The target is a bacterial PIN domain nuclease.

Target sequence: MNILLDTHTLIWFLEGSDNLSQIALQLIEDDKNTCHVSIVSIWEIAIKVSLKKMEMKIPFEKLSLLIWENGFQILPIEFSHTLKLISLPFHHNDPFDRLLITQSIVENMYIISKDSSFKLYDVRQLW

Starting binder sequence: MELDLDKDMKDFDIMFRIYFDSQGYEDPEEFRSAYKRARERMREFFREFRELQEERRRRRRRA

Co-folded model of the target and the binder:
């Protein structure tokens, strides 16, 4: 299946964190699944680390190699995603989450996320 | 699979402004300093990822 990782899921996986659920870990490591990382997540990390709003054990400069080594596919932003965002119900204010939700819907992907706010949307969330 | 650097950097600039404004920051120096760092990080990410893709293409042609 095609799976989109949210930003924290990506970070926790790359760091080997115990915060990652056992279900999420099994899904990411299953070679029958294709894992996608949105460019939006890379934006979020770059922005928040630079504003000192986020700390990671992994230096930012290692993200490209780690994503590549794990065979994760980078999902870019397309016009269809921005069109869907216009019609997305405004249940919360996080602009990164809203874009990830939009991409999950448009691309018909499952999304691995612990964030309970995703329940308000018509997404196929796994955790 | 192929990232468009000019487009992706324009989208990044928009998202940085949206996020910065949403956090209530009012210090112009903090904005400019963080923006410069974040933008450089994004350009380096794109450069490195593209190099990894090109190296794989070269190895496949030689093999």
């Amino acid at each position: 299946m095609n799976i989109l990782l949210d930003t924290h899921t990506l970070i926790w996986f790359l760091e080997g964190s115990d915060n990652l659920s056992q279900i999420a870990l099994q899904l990411i490591e299953d070679d029958k699944n294709t894992c996608h990382v949105s460019i939006v997540s890379i934006w979020e990390i770059a922005i928040k680390v630079s504003l000192k709003k986020m700390e990671m054990k992994i230096p930012f400069e290692k993200l490209s190699l780690l994503i590549w080594e794990n065979g994760f596919q980078i999902l870019p932003i397309e016009f269809s995603h921005t069109l869907k965002l216009i019609s997305l119900p405004f249940h919360h204010n996080d602009p990164f989450d809203r874009l990830l939700i939009t991409q999950s819907i448009v691309e018909n992907m499952y999304i691995i996320s612990k964030d309970s706010s995703f329940k308000l949307y018509d997404v196929r969330q796994l955790w | 699979m192929e990232l468009d650097l000019d487009k992706d950097m324009k989208d990044f600039d928009i998202m940085f402004r949206i996020y910065f404004d949403s956090q209530g920051y009012e210090d112009p120096e903090e904005f400019r300093s963080a923006y410069k760092r974040a933008r450089e990080r994004m350009r380096e990410f794109f450069r490195e990822f593209r190099e990894l893709q090109e190296e794989r293409r070269r190895r496949r042609r030689r093999a």

All structures and binding outcomes here are computer predictions, not measurements.

## Design 1: position 48

What does Glu48Leu do in the binder's second helix? Predicted binding is unchanged. A hydrogen bond to the target's Ser64 gives way to packing against the same residue, so that bond seems dispensable. The starting design remains the running best.

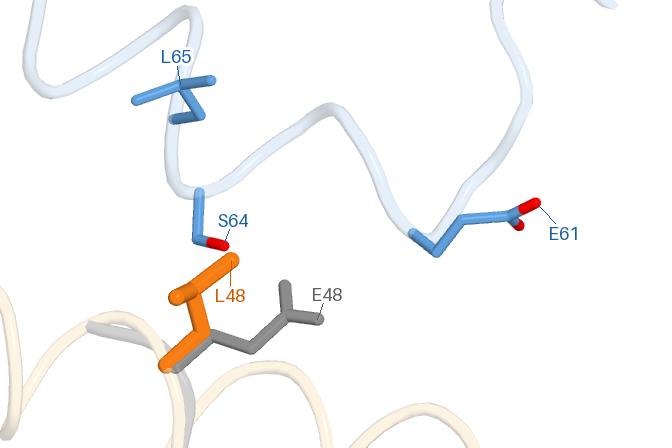
Glu48Leu beside the target's Glu61, Ser64 and Leu65, with the old side chain gray, the new one orange and target residues blue. Each close-up shows one of several predicted models, with close polar atoms joined by dashes; the text counts only contacts that most of the models share.

## Design 2: positions 7 and 12

How do Lys7Arg and Phe12Asp fare in the first helix? Predicted binding is reduced, and both are dropped. Arg7 trades a hydrogen bond to the target's Ile77 backbone for a salt bridge with Glu78. Asp12 hydrogen-bonds to the target's Trp43 but loses Ile47, and a charge may suit this greasy patch poorly.

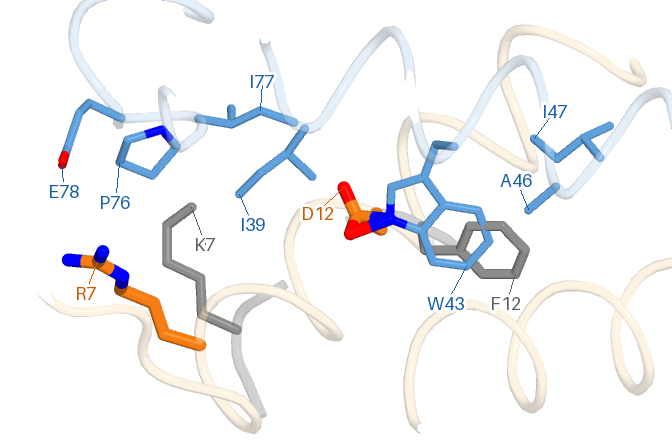
Phe12Asp and Lys7Arg with the target's Trp43, Ile47, Ile77 and Glu78.

## Design 3: positions 1 and 49

What about Met1Gln, at the binder's tip, with Phe49Trp? Predicted binding improves, making this the running best. Gln1 only grazes the target, while Trp49 keeps the target's Ser64, Trp68 and Ile74 and adds Ile67. The larger ring plausibly fills this surface better, though neither mutation is tested alone.

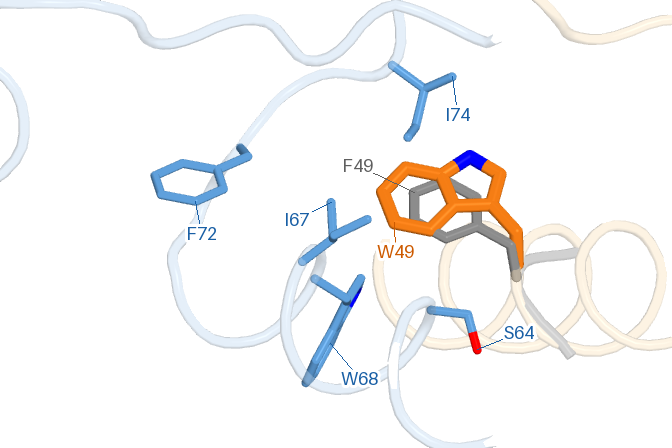
Phe49Trp among the target's Ser64, Ile67, Trp68 and Ile74.

## Design 4: positions 45 and 49

What happens with Phe45Val and Trp49Phe? The predicted loss is large, and neither is kept. Val45 holds the target's Ile42 and Phe60 but gives up Leu63, Ser64, Ile67 and Ile74. Phe49 gains the target's Ile42 but loses Trp68. Shrinking both neighbors probably leaves a hydrophobic patch underfilled.

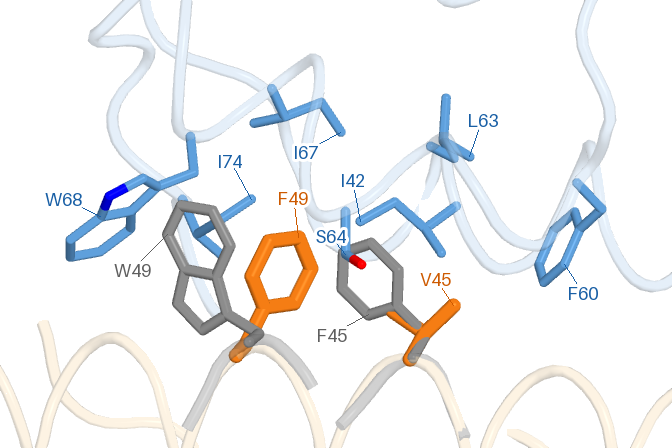
Phe45Val and Trp49Phe with the target's Ile42, Phe60, Leu63, Ile67 and Trp68.

## Design 5: positions 1 and 12

How does Gln1Ala with Phe12Met compare? Predicted binding is reduced, so the running best stands. Ala1 has no lasting contact, and Met12 keeps the target's Trp43 but loses Ile47. Being hydrophobic may not be enough at position 12.

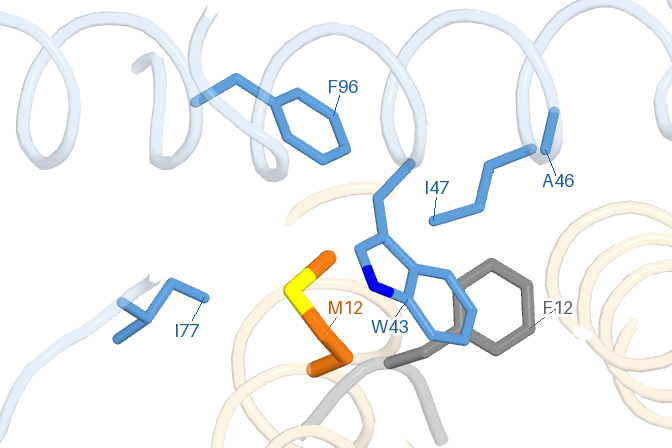
Phe12Met near the target's Trp43 and Ile47.

## Design 6: position 15

What does Met15Phe do in the first helix? It brings a predicted loss and is discarded. The ring meets the same target residues, Trp43, Pro95, Phe96 and Leu99, but the binder's Ile18, Tyr19 and Phe20 each lose a contact. A rigid ring may displace its neighbors where flexible methionine fits.

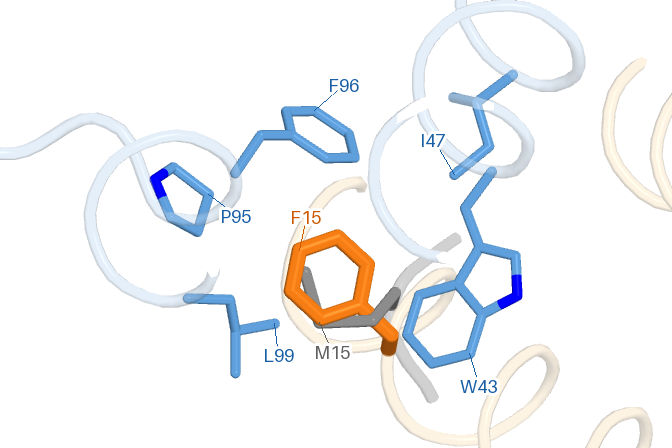
Met15Phe against the target's Trp43, Pro95, Phe96 and Leu99.

## Design 7: positions 38 and 52

Do Ala38Gly and Leu52Phe matter in the second helix? Predicted binding holds steady, and neither is adopted. Gly38 retains the backbone hydrogen bond to the target's Ser50, which needs no side chain. Phe52 covers the target's Ser64, Leu65 and Trp68, as leucine does.

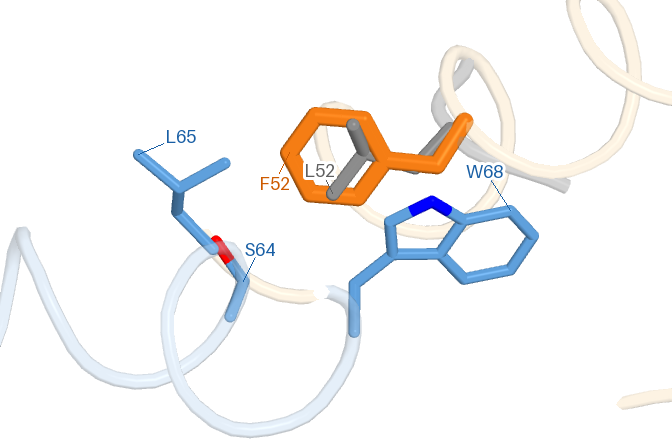
Leu52Phe beside the target's Ser64, Leu65 and Trp68.

## Design 8: positions 15 and 20

What if Met15Phe comes with Phe20Leu? Predicted binding is reduced, and the pair is dropped. Phe15 keeps methionine's partners, while Leu20 falls away from the target's Leu51. Since Met15Phe is unfavorable alone, the effect of Leu20 is unclear.

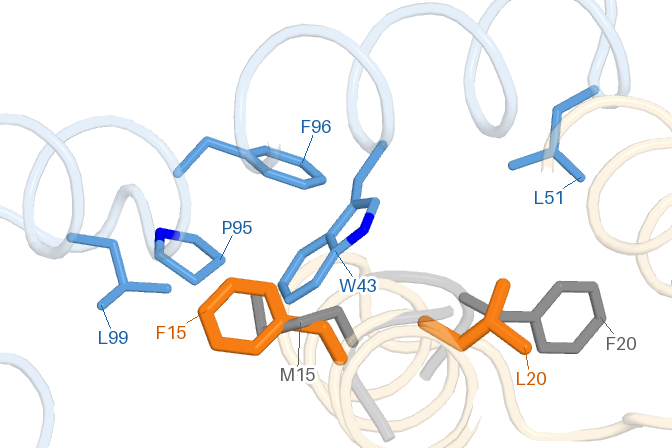
Met15Phe and Phe20Leu with the target's Trp43, Leu51, Pro95 and Phe96.

## Design 9: positions 12 and 19

Where do Phe12Val and Tyr19Leu lead? They give a predicted loss and are set aside. Val12 loses the target's Ile47. Leu19 keeps the target's Phe96 and gains Pro95, but leaves Ile47, Lys48 and Leu51. These smaller side chains seem to lack the reach of the rings.

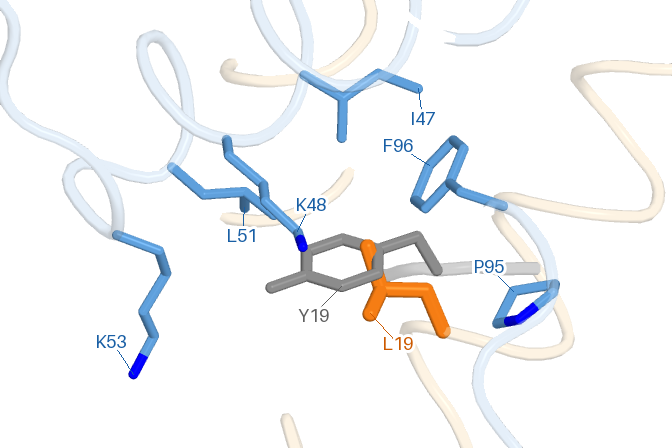
Tyr19Leu near the target's Ile47, Lys48, Leu51, Pro95 and Phe96.

## Design 10: position 41

Does Arg41Lys make a difference? Predicted binding is unchanged, so arginine stays. Lysine gives up the hydrogen bond to the target's Ser50 but still lies against Phe60 and adds Ala46. The new packing may offset the missing bond.

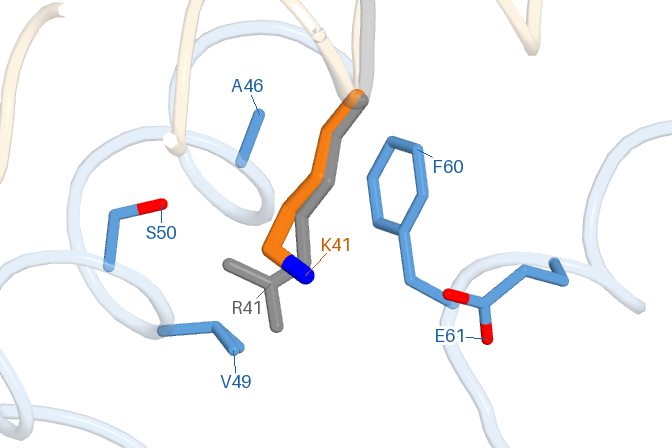
Arg41Lys with the target's Ala46, Ser50 and Phe60.

## Design 11: positions 8 and 48

What follows from Asp8Gln and Glu48Gly? The pair yields a predicted gain and becomes the running best. Asp8 merely brushes the target's Trp43, whereas the longer, neutral Gln8 rests on Pro76 and hydrogen-bonds to the Ile77 backbone. Gly48 gives up the bond to the target's Ser64. The new contacts point toward Gln8, but its effect is not isolated.

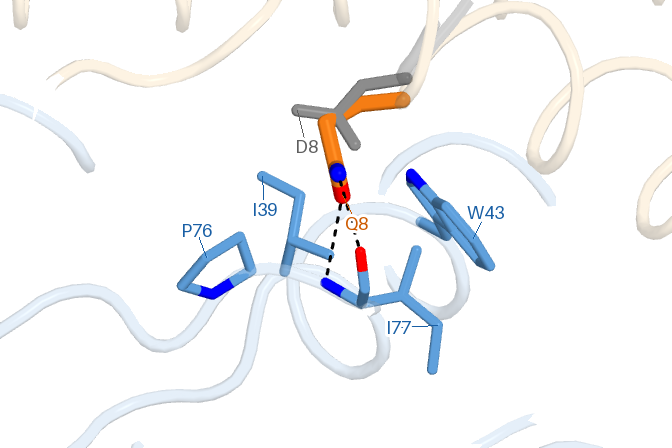
Asp8Gln near the target's Trp43, Pro76 and Ile77.

## Design 12: positions 3 and 15

How do Leu3Ile, in the opening loop, and Met15Tyr fare? Predicted binding is reduced, and neither carries forward. Ile3 keeps the target's Ile74 but loses Pro76. Tyr15 loses the target's Pro95 and Phe96, consistent with a ring fitting awkwardly here, though either mutation could be responsible.

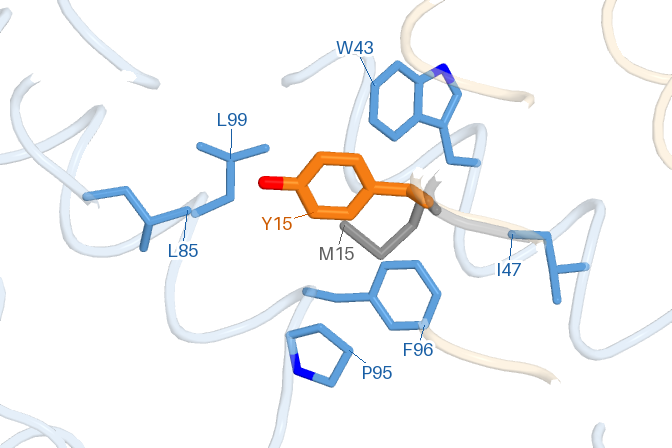
Met15Tyr among the target's Trp43, Pro95, Phe96 and Leu99.

## Design 13: position 49

What does Trp49Glu do? The result is a predicted loss, so tryptophan stays. Glutamate loses the target's Ile67 and Trp68 and only skims Ser64 and Ile74, while the binder's Gln8 also loses its hold. A charged side chain seems a poor substitute on this nonpolar surface.

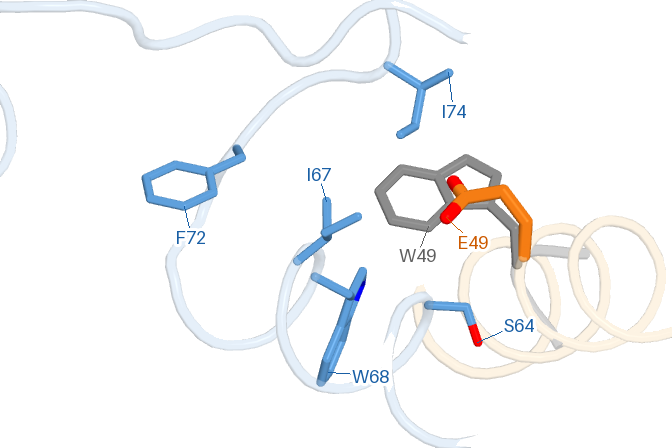
Trp49Glu facing the target's Ser64, Ile67, Trp68 and Ile74.

## Design 14: position 46

What about Phe46Leu? Predicted binding stays level, and the running best is retained. Leucine scarcely reaches the target's Ile39, which phenylalanine rests against, and the binder's Gln8 loses its contacts with the target's Pro76 and Ile77. The contacts do not explain why this is tolerated.

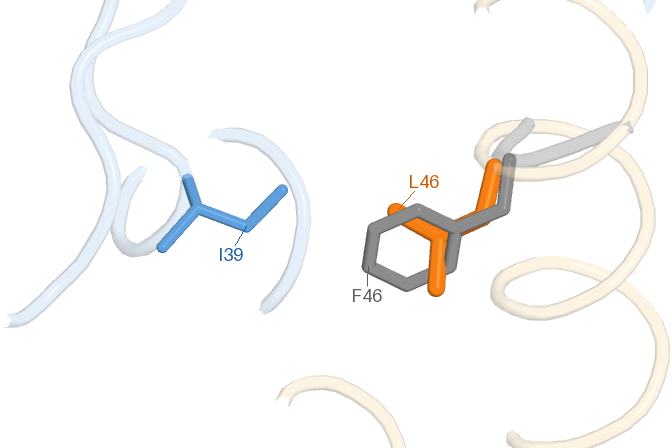
Phe46Leu beside the target's Ile39.

## Design 15: position 49

How does Trp49Val compare? Predicted binding is reduced, and the mutation is dropped. Of tryptophan's partners on the target, valine keeps only Ile74. Valine is nonpolar, so its result suggests that size matters here too.

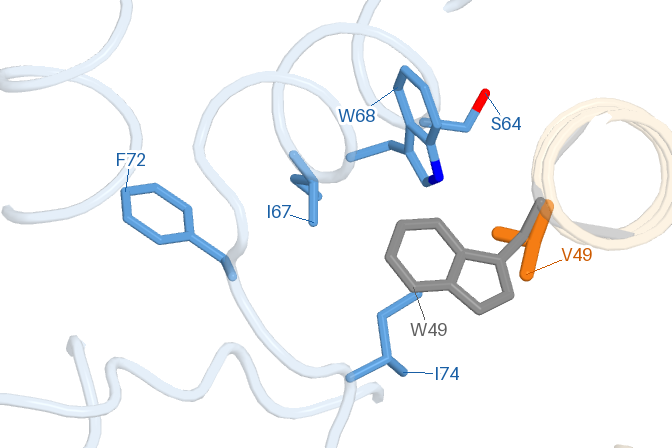
Trp49Val with the target's Ser64, Ile67, Trp68 and Ile74.

## Design 16: positions 15 and 25

What happens when Met15Phe joins Tyr25Arg, in the loop between the helices? There is a predicted loss, and both are discarded. Phe15 shifts from the target's Trp43 and Phe96 toward Leu85. Tyr25 lies against the target's Leu51 and hydrogen-bonds to Lys53, whereas Arg25 puts a positive charge beside that lysine. Both changes may contribute.

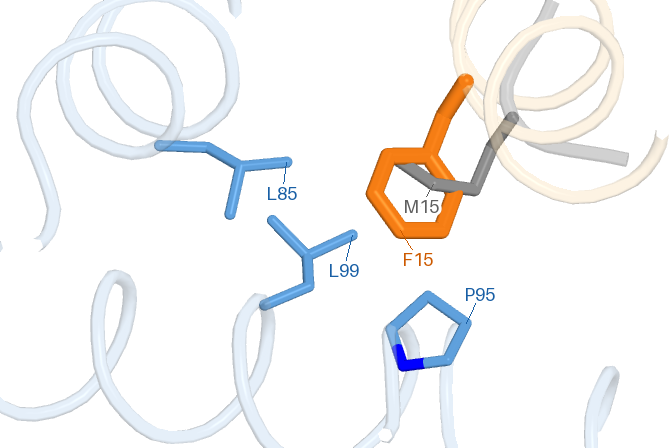
Met15Phe with the target's Leu85, Pro95 and Leu99, the old binder laid onto the new pose.

## Design 17: position 7

What does Lys7Phe do? Predicted binding is improved, and this becomes the running best. Lysine's hydrogen bond to the target's Ile77 backbone is replaced by a ring lying against Glu78 and Phe79, and the binder's Gln8 gains contacts with the target's Ile39 and Trp43. Covering this loop appears to be worth more than the lost bond.

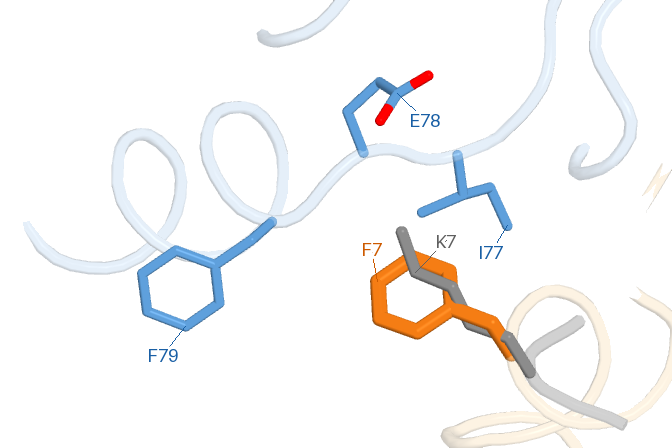
Lys7Phe beside the target's Ile77, Glu78 and Phe79.

## The final design

Design 17 is the overall best, carrying Met1Gln, Lys7Phe, Asp8Gln, Glu48Gly and Phe49Trp. Its predicted binding is greatly improved over the start, and its modelled interface is confident.

Final binder sequence: QELDLDFQMKDFDIMFRIYFDSQGYEDPEEFRSAYKRARERMREFFRGWRELQEERRRRRRRA

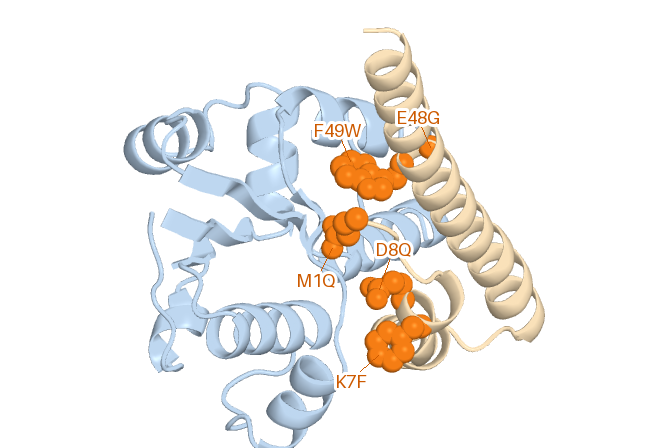
The final complex, with the target pale blue, the binder pale orange and side chains that differ from the start as orange spheres.

## What this target wants

The predictions favor broad hydrophobic coverage from both binder helices. On the second, they favor large aromatics: Phe45 over the target's Ile42, Phe60 and Leu63, and Trp49 against Ile67, Trp68 and Ile74. On the first, they favor Phe7 against the target's Glu78 and Phe79, and flexible Met15 against Trp43, Pro95 and Phe96. Evidence from paired mutations also supports Phe12 and Tyr19 around the target's Ile47, and Gln8 bonding to the Ile77 backbone.

Binder positions 38, 41, 46, 48 and 52 tolerate the substitutions tried, and the side-chain hydrogen bonds from 41 and 48 appear optional. The predictions disfavor a ring at 15 and a small or charged residue at 49. Less certainly, they argue against shrinking 12, 19 or 45, or placing a positive charge beside the target's Lys53.